Sequential mutations of a nanobody against a putative gamma-glutamylcyclotransferase from Deinococcus

The target is a putative gamma-glutamylcyclotransferase from Deinococcus, and the sequence used may be one domain of it. Enzymes of this family release 5-oxoproline from gamma-glutamyl compounds.

Target sequence: MTVPVAVPGIGPLTTVFVYGTLMPGERNAGVAARGGTFTAQPATLRGHRLLHLTPEAYPAVIPGIAQDFVLGHALTYTPADWHAALPFLDALEGTEETPPLYTREQVELDVEGGQLLPAWVYLYARADRLEQPGADAIASGDWREAPDRMRPRPSDR

The binder is a nanobody, a single antibody domain of 121 residues. Its starting sequence was as follows.

Starting binder sequence: EVQLVESGGGLVQPGGSLRLSCAASGSISSINIMAWYRQAPGKGRELVAGIIRGRSPIYADSVKGRFTISRDNAKNTLYLQMNSLRPEDTAVYYCAFFSFEEPGDDVDEYWGQGTLVTVSS

Predicted complex (target, then binder):
């Protein structure tokens, strides 16, 4: 009898990496739960840069160089809940705006035990905004260090 | 400020139907998501159905084909038509509205106090 070779990625991808307002303990954490139940674990997204946007008071993550990284959490939904949650998350992240605010992409996360975990991530899509003032790198990769992330966002006009 | 009031719950036999209503009061200038949730005794709150602006309605797998979410913008009212009810649909049903000015902003959540639906012989 031969042991079957595991085939990675056969099931639907139901994990999303959160690194900003959706993280456990942050101001929009409840929104992640609105689509269903999930388990959460700390995770690191390598090869990406974390920026904080002022006055928006939320993060932007974009591809970076190999030593760049972003700290966050992997939220893994059940397959049934994921199908309900995904349209909610896409709407909240503005993926269908013109131009999109964030785009949903596949990445691999570093998690405890040295394993790579495939996940979705919302990457910031408005490159022109990043060339303007108020887009500041968070070198630690940890958005919890952003100076104004807990303040209510001022109304823009 | 927004206040939500659910109505239409009650006792119904298996196979029966109920229609839940959620009336919103106050000024709602940017409602992006309207949804029904339910919470059975001893369990967590779960999404039942939702309307996202500009998209088709979404449904939990357990209710797809039996429940229909709809809205009446003129009356500022959200509905849930529940057909072919089963004992496992017994729960307190909550309506919820989610509001943000632009994607990426803080999300304001508005919740009703709930209406009880009991499906029993």
């Amino acid at each position: 009898m031969t042991v079957p070779v595991a085939v990675p990625g056969i099931g639907p991808l139901t994990t999303v990496f959160v690194y900003g307002t959706l993280m456990p303990g942050e101001r929009n954490a409840g929104v992640a739960a609105r689509g269903g139940t999930f388990t959460a674990q700390p995770a690191t997204l390598r090869g990406h840069r974390l920026l904080h946007l002022t006055p928006e008071a939320y993060p932007a993550v974009i591809p970076g160089i190999a030593q760049d990284f972003v700290l966050g959490h992997a939220l893994t939904y059940t397959p049934a809940d994921w199908h309900a949650a995904l349209p909610f998350l896409d709407a909240l992240e503005g993926t269908e705006e013109t131009p999109p605010l964030y785009t949903r992409e596949q990445v691999e996360l570093d998690v405890e035990g040295g394993q790579l975990l495939p996940a979705w991530v919302y990457l910031y899509a408005r490159a022109d905004r990043l060339e303007q003032p108020g887009a500041d790198a968070i070198a630690s990769g940890d958005w919890r260090e952003a100076p104004d992330r807990m303040r209510p966002r001022p109304s823009d006009r | 400020e927004v206040q939500l009031v659910e109505s239409g719950g009650g006792l119904v036999q298996p196979g029966g139907s109920l229609r839940l209503s959620c009336a919103a009061s106050g000024s709602i200038s940017s409602i992006n998501i309207m949804a029904w949730y339910r919470q059975a005794p001893g369990k967590g709150r779960e999404l039942v159905a939702g309307i996202i602006r500009g998209r088709s309605p979404i449904y939990a797998d357990s209710v797809k084909g039996r429940f229909t979410i709809s809205r009446d913008n003129a009356k500022n009212t959200l509905y849930l038509q529940m057909n072919s009810l089963r004992p496992e649909d017994t729960a307190v049903y909550y309506c919820a509205f989610f509001s943000f000015e632009e994607p990426g902003d803080d999300v304001d959540e508005y919740w009703g106090q709930g209406t009880l639906v009991t499906v029993s012989s």

Both chains are numbered sequentially from their first residue, so binder positions do not follow an antibody numbering scheme. No binding was measured: every structure, and every effect on binding, is a computational prediction.

The site on the target combined an oily surface with charged surroundings. Its greasy part was formed by Pro87, Phe88 and Leu92, with Val31 nearby. Around these lay the basic residues Arg27 and Arg34 and the acidic residues Glu96 and Glu97.

In the starting model, the binder's Ile33, Leu47, Ile52 and Ile58 all lay against the target's Phe88, and Ile52 also touched Pro87. Arg55, in the second binding loop (CDR2), paired with Glu96. The third loop (CDR3) supplied Phe98 against Arg34, Phe100 against Leu92, Pro103 against Gly94 and Glu97, and Gly104, joined to Leu92 backbone to backbone. Further along CDR3, Asp106 formed a salt bridge with Arg27, the backbone of Val107 hydrogen-bonded to Asn28 while its side chain met Val31, and Glu109 formed a salt bridge with Arg34. The framework residues Tyr37 and Trp111 also rested on Arg34. In each trial below, mutations were made in the best design so far, called the parent.

Trial 1 combined aspartate 106 to glycine with glutamate 109 to asparagine. In the parent, these acids formed salt bridges with the target's Arg27 and Arg34 respectively. The consequence of the pair for binding was a predicted worsening, and a large one, so the parent was kept. Gly106 retained only slight contact with Arg27, Asn28 and Arg153, while Asn109 kept a hydrogen bond to Arg34. Two negative charges facing arginines had been lost, which probably contributed, though the trial cannot divide the blame.

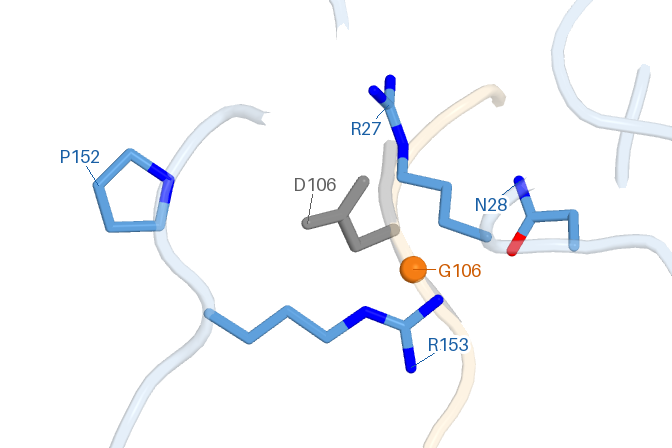
Aspartate 106 to glycine, with the old side chain in gray, the new residue in orange and the target's Arg27, Asn28, Pro152 and Arg153 in blue. In every panel, a dashed line is a polar contact in that particular model; the text goes by what most predictions agree on, which may be fewer bonds.

Trial 2 paired phenylalanine 98 to tyrosine with aspartate 106 to proline. Phe98 had packed against Arg34, and Asp106 had paired with Arg27. Once both mutations were introduced, the predicted interaction with the target persisted essentially unaltered, and the parent stayed in place. Tyr98 still covered Arg34 and added a hydrogen bond to it, while Pro106 packed on Arg27 and Arg153. New contacts may have offset the lost salt bridge.

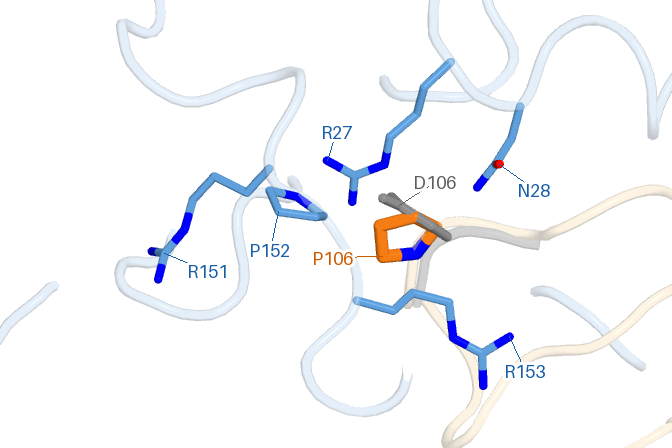
Aspartate 106 to proline, shown with the target's Arg27, Asn28, Arg151, Pro152 and Arg153.

Trial 3 tested isoleucine 52 to arginine. Ile52 sat in CDR2 against the target's Pro87 and Phe88. After this mutation, the binder was predicted to bind more loosely, and the parent was retained. Arg52 gained a salt bridge with Glu96 and still touched Pro87, but its contact with Phe88 was gone, as was that of the neighboring Ile58. The new charge pair apparently did not repay the loss of oily contact.

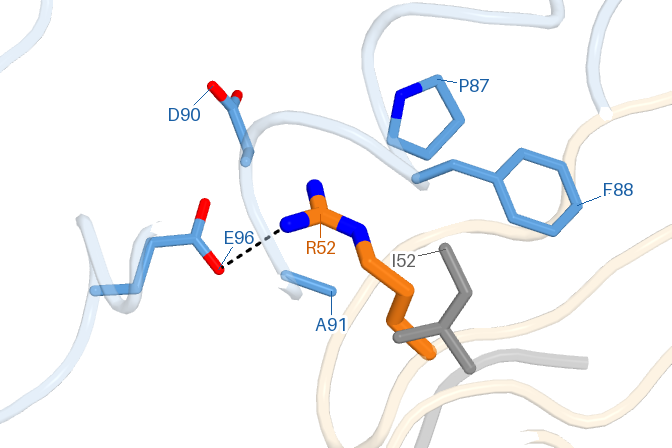
Isoleucine 52 to arginine, shown with the target's Pro87, Phe88, Asp90, Ala91 and Glu96.

Trial 4 joined isoleucine 52 to leucine with phenylalanine 98 to tryptophan. The parent residues covered Pro87 and Phe88 (Ile52) and Arg34 (Phe98). Binding after this pair was predicted, tentatively, to be reduced, and neither mutation was carried forward. Leu52 touched the same two residues as before, and Trp98 reached Phe88 as well as Arg34, but Asp106 no longer packed on Arg27. The larger ring may have disturbed the loop, though the contacts do not settle the matter.

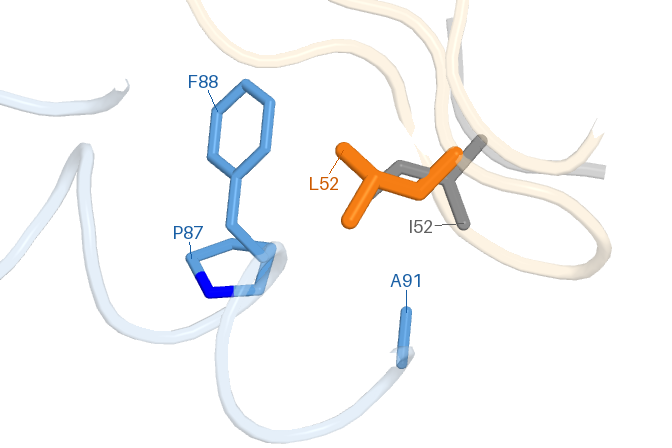
Isoleucine 52 to leucine, shown with the target's Pro87, Phe88 and Ala91.

Trial 5 combined isoleucine 33 to phenylalanine with glutamate 109 to tryptophan. Ile33, in the first binding loop, had packed on Phe88, and Glu109 had held Arg34 through a salt bridge. The predicted affinity of the double mutant trailed that of the parent by a wide margin, and the parent stood. The modelling did not settle on a reliable placement, so no new contacts can be described. Replacing an acid that faced an arginine with a bulky neutral ring is a plausible cause, but the Ile33 mutation was not separated from it.

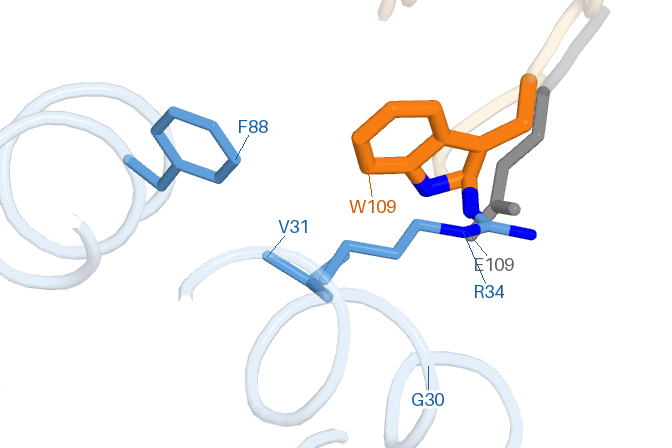
Glutamate 109 to tryptophan, shown with the target's Gly30, Val31, Arg34 and Phe88.

Trial 6 placed valine 107 to asparagine alongside glutamate 109 to tryptophan. Val107 had packed on Val31 while its backbone hydrogen-bonded to Asn28, and Glu109 had paired with Arg34. With both mutations, the predicted hold of the binder on the target loosened greatly, leaving the parent unchanged. Again there was no trustworthy arrangement from which to read contacts. An oily side chain and a negative charge had both been given up, and either loss could have mattered.

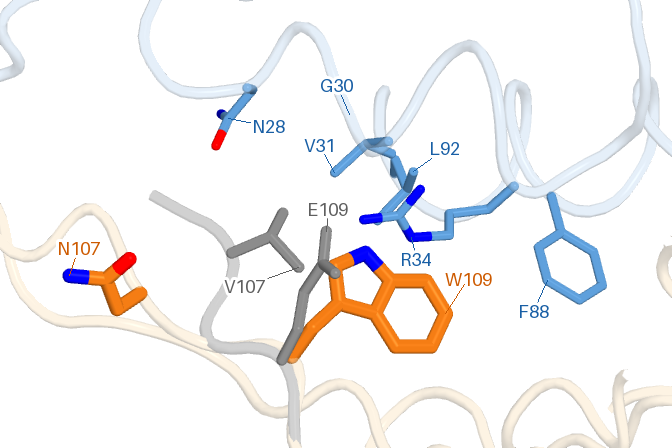
Glutamate 109 to tryptophan and valine 107 to asparagine, laid onto the pose of the earlier design, with the target's Asn28, Gly30, Val31, Arg34, Phe88 and Leu92.

Trial 7 was arginine 55 to lysine alone. Arg55 had formed a salt bridge with Glu96. The consequence for binding was, by prediction, negligible: binding held, and the parent was not replaced. Lys55 made the same salt bridge, as expected when one positive side chain replaces another.

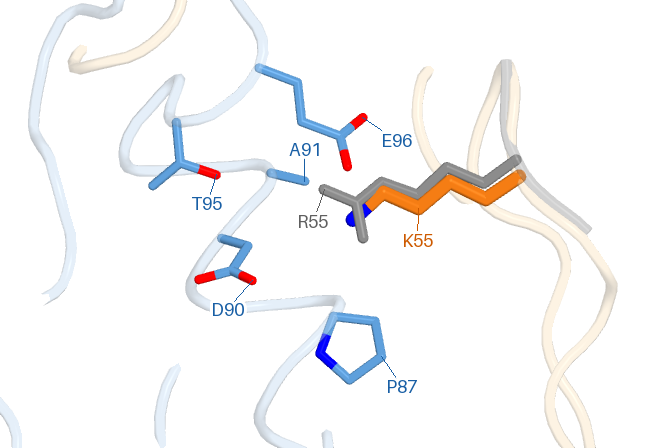
Arginine 55 to lysine, shown with the target's Pro87, Asp90, Ala91, Thr95 and Glu96.

Trial 8 introduced isoleucine 52 to asparagine together with phenylalanine 100 to tyrosine. Ile52 had lain on Pro87 and Phe88, and Phe100 on Leu92. Once these changes were made, the predicted interaction with the target weakened severely, and the parent was kept. No dependable pose emerged. A polar amide is poorly suited to the oily surface at Pro87 and Phe88, but the contribution of Tyr100 remains unknown.

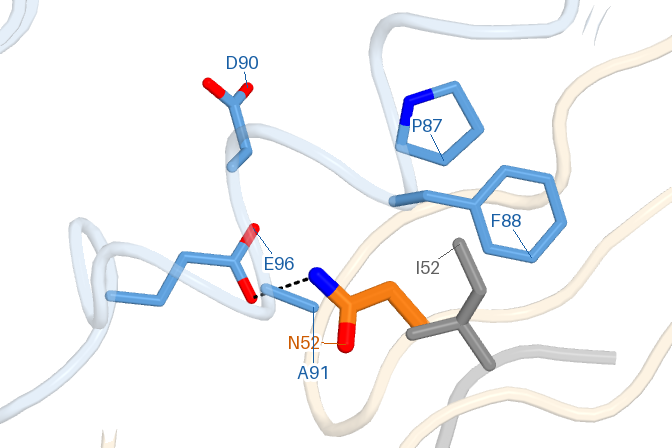
Isoleucine 52 to asparagine, shown with the target's Pro87, Phe88, Asp90, Ala91 and Glu96.

Trial 9 combined phenylalanine 98 to tyrosine with glutamate 109 to phenylalanine. Both parent residues had met Arg34, the first by packing and the second through a salt bridge. After these mutations, the binder was expected to bind much more loosely, and both were set aside. The model gave no placement worth interpreting. Because Tyr98 had been tolerated beside Pro106 in trial 2, suspicion falls on the loss of the acid at 109, without proof.

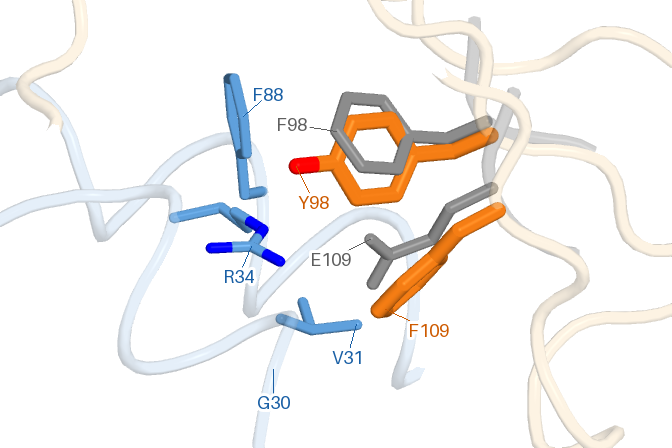
Phenylalanine 98 to tyrosine and glutamate 109 to phenylalanine, shown with the target's Gly30, Val31, Arg34 and Phe88.

Trial 10 paired isoleucine 58 to asparagine with glycine 104 to lysine. Ile58 had packed on Phe88, and Gly104 had bonded to Leu92 through its backbone. Binding after the pair was predicted, tentatively, to be unchanged, so the parent remained. Asn58 made only slight contact, with Ala84. Lys104 kept the backbone link and added a salt bridge with Glu93, a hydrogen bond to Thr21 and packing on Tyr58 and Tyr102. These gains may have compensated for the lost oily contact at 58.

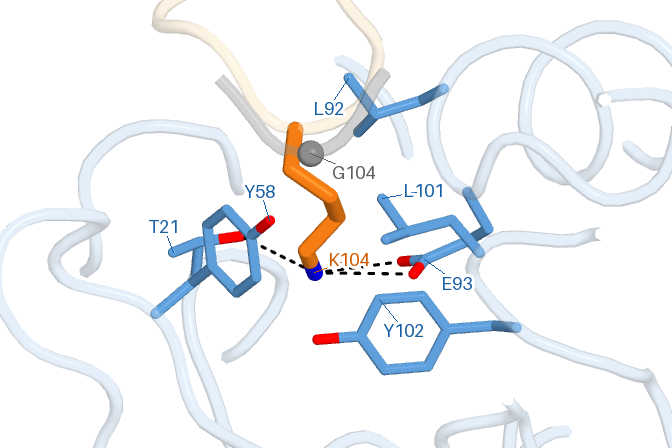
Glycine 104 to lysine, shown with the target's Thr21, Tyr58, Leu92, Glu93, Leu101 and Tyr102.

Trial 11 was arginine 55 to leucine, which removed the positive charge that had paired with Glu96. The predicted affinity of this mutant equaled that of the parent, which was therefore not replaced. Leu55 grazed Pro87 and Glu96 and made no salt bridge. The charge pair at this position seems to have contributed little overall.

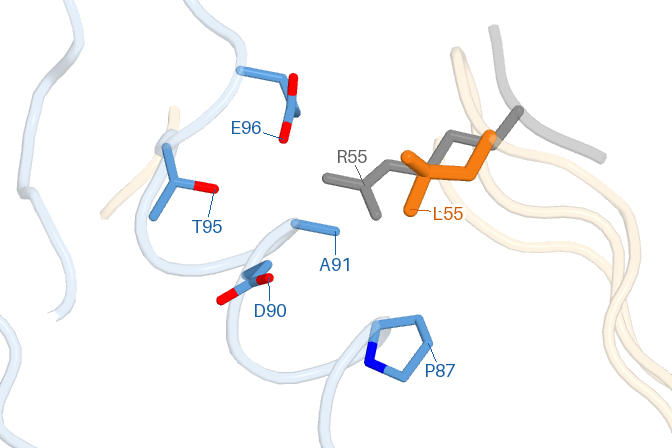
Arginine 55 to leucine, shown with the target's Pro87, Asp90, Ala91, Thr95 and Glu96.

Trial 12 was phenylalanine 98 to aspartate, replacing the ring that had packed on Arg34. With this mutation, the predicted hold of the binder on the target was unchanged, and the parent carried on. Asp98 formed a salt bridge with Arg34, and Val107 gained contact with Leu92, while Ile52 lost its contact with Phe88. Charge attraction to the arginine probably stood in for the lost packing.

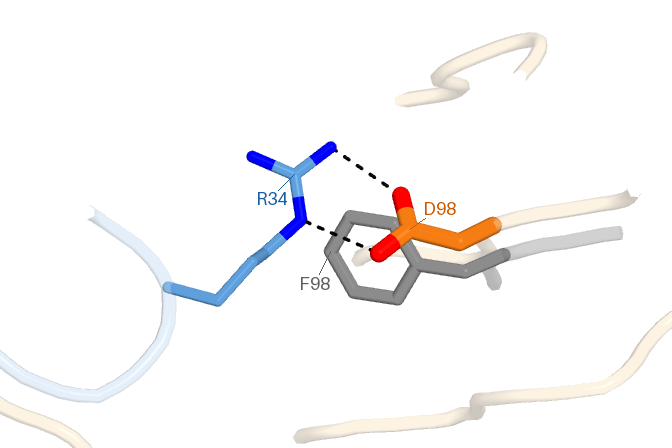
Phenylalanine 98 to aspartate, shown with the target's Arg34.

Trial 13 was phenylalanine 100 to aspartate. Phe100 had packed on Leu92. The consequence for binding was a large predicted worsening, and the parent was retained. The modelled complex was too uncertain to yield contacts. A charged side chain is a poor match for leucine, which likely explains the result.

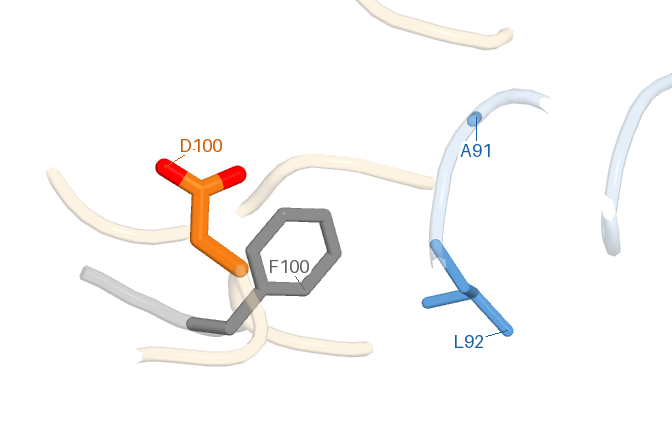
Phenylalanine 100 to aspartate, laid onto the pose of the earlier design, with the target's Ala91 and Leu92.

Trial 14 combined phenylalanine 98 to isoleucine with glutamate 102 to glutamine. Phe98 had packed on Arg34, whereas Glu102 had no steady contact with the target. Once both were introduced, the predicted interaction with the target strengthened, and the double mutant became the new parent. Ile98 still packed on Arg34, Gln102 remained without steady contact, and Glu109 now packed on Arg34 as well as pairing with it. These small changes do not fully explain the gain, nor do they assign it to either mutation.

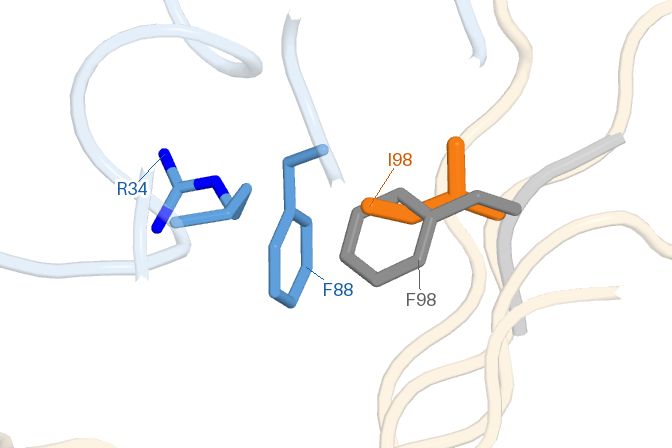
Phenylalanine 98 to isoleucine, shown with the target's Arg34 and Phe88.

Trial 15, built on that new parent, joined arginine 55 to lysine with proline 103 to serine. Arg55 now touched Pro87 and formed salt bridges with Asp90 and Glu96, while Pro103 packed on Gly94 and Glu97. After the two mutations, the binder was predicted to bind more loosely, and the parent was left as it was. Lys55 kept only the bridge to Glu96, and Ser103 made only faint contacts around Leu92 and Gly94. The smaller, polar serine probably packed less well, although lysine may have contributed.

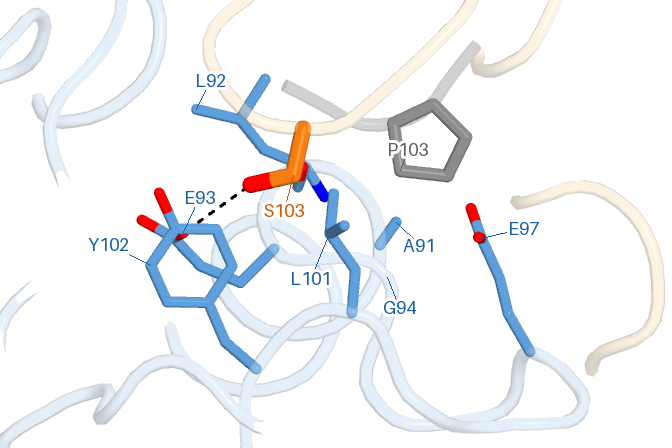
Proline 103 to serine, shown with the target's Ala91, Leu92, Glu93, Gly94, Glu97, Leu101 and Tyr102.

Trial 16 returned to aspartate 106 to proline, this time alone and beside Ile98 and Gln102. Asp106 had packed on Arg27 and formed a salt bridge with it. Binding after the mutation was predicted, tentatively, to be improved, and Pro106 was carried forward. Proline kept the packing on Arg27 but not the salt bridge. The listed contacts do not explain the gain; a stiffer loop is one possibility.

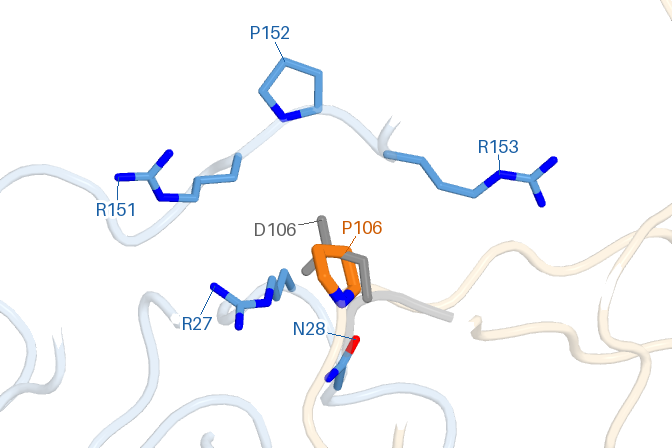
Aspartate 106 to proline in the later parent, shown with the target's Arg27, Asn28, Arg151, Pro152 and Arg153.

Trial 17 combined arginine 55 to tyrosine with serine 99 to tyrosine. Arg55 had touched Pro87 and paired with Asp90 and Glu96, while Ser99 had no steady contact. The predicted affinity of this double mutant exceeded that of the parent, and both tyrosines were kept. Tyr55 packed on Pro87, Asp90, Ala91 and Glu96, and Tyr99 on Pro154. Elsewhere, Glu101 and Asp105 gained salt bridges with Arg157 and Arg151, and Asp108 hydrogen-bonded to the backbone of Ser155. Broader aromatic contact probably helped, but the two tyrosines were not tested separately.

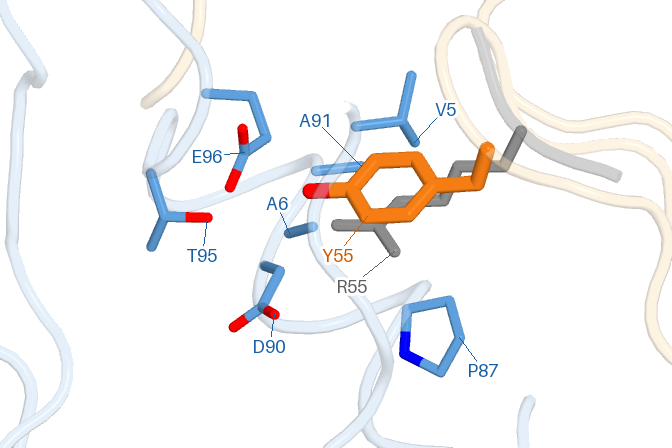
Arginine 55 to tyrosine, shown with the target's Val5, Ala6, Pro87, Asp90, Ala91, Thr95 and Glu96.

The best design overall was the product of trial 17. It carried Tyr55, Ile98, Tyr99, Gln102 and Pro106, and was predicted to bind far better than the starting design.

Final binder sequence: EVQLVESGGGLVQPGGSLRLSCAASGSISSINIMAWYRQAPGKGRELVAGIIRGYSPIYADSVKGRFTISRDNAKNTLYLQMNSLRPEDTAVYYCAFIYFEQPGDPVDEYWGQGTLVTVSS

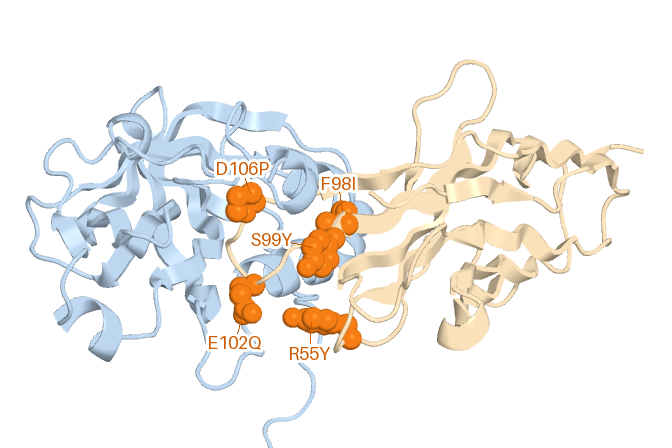
The whole final complex, with the target in pale blue, the binder in pale orange and the side chains that differ from the start as orange spheres.

Taken together, the predictions favor a binder that covers the target's Pro87, Phe88 and Leu92 with oily side chains. Position 52 favors isoleucine: arginine alone was worse, and leucine and asparagine both appeared in losing pairs. Position 100 needs a greasy ring against Leu92 and should not carry a negative charge; tyrosine there was tried only in a losing pair. Proline at 103 appears worth keeping, although serine was tested only together with a change at 55.

Facing Arg34, an acid at 109 seems valuable. Asparagine, tryptophan and phenylalanine all accompanied large predicted losses, though never as single mutations. Position 98, which meets the same arginine, is more permissive: aspartate was neutral alone, tyrosine was neutral in one pair, and isoleucine belonged to an improved one. Tryptophan there came only with a loss.

Near Arg27, proline at 106 was neutral in one setting and favorable in another, so the salt bridge is not essential there; glycine appeared only in a poor pair. At 55, lysine and leucine each matched arginine when tested alone, so charge is not required, and a broad tyrosine is compatible with the best design. Tyrosine at 99, and acids reaching Arg151 and Arg157, may extend the interface toward Pro154 and Ser155. Above all, the predictions advise against placing polar or charged groups on the oily center, or giving up the acid that faces Arg34.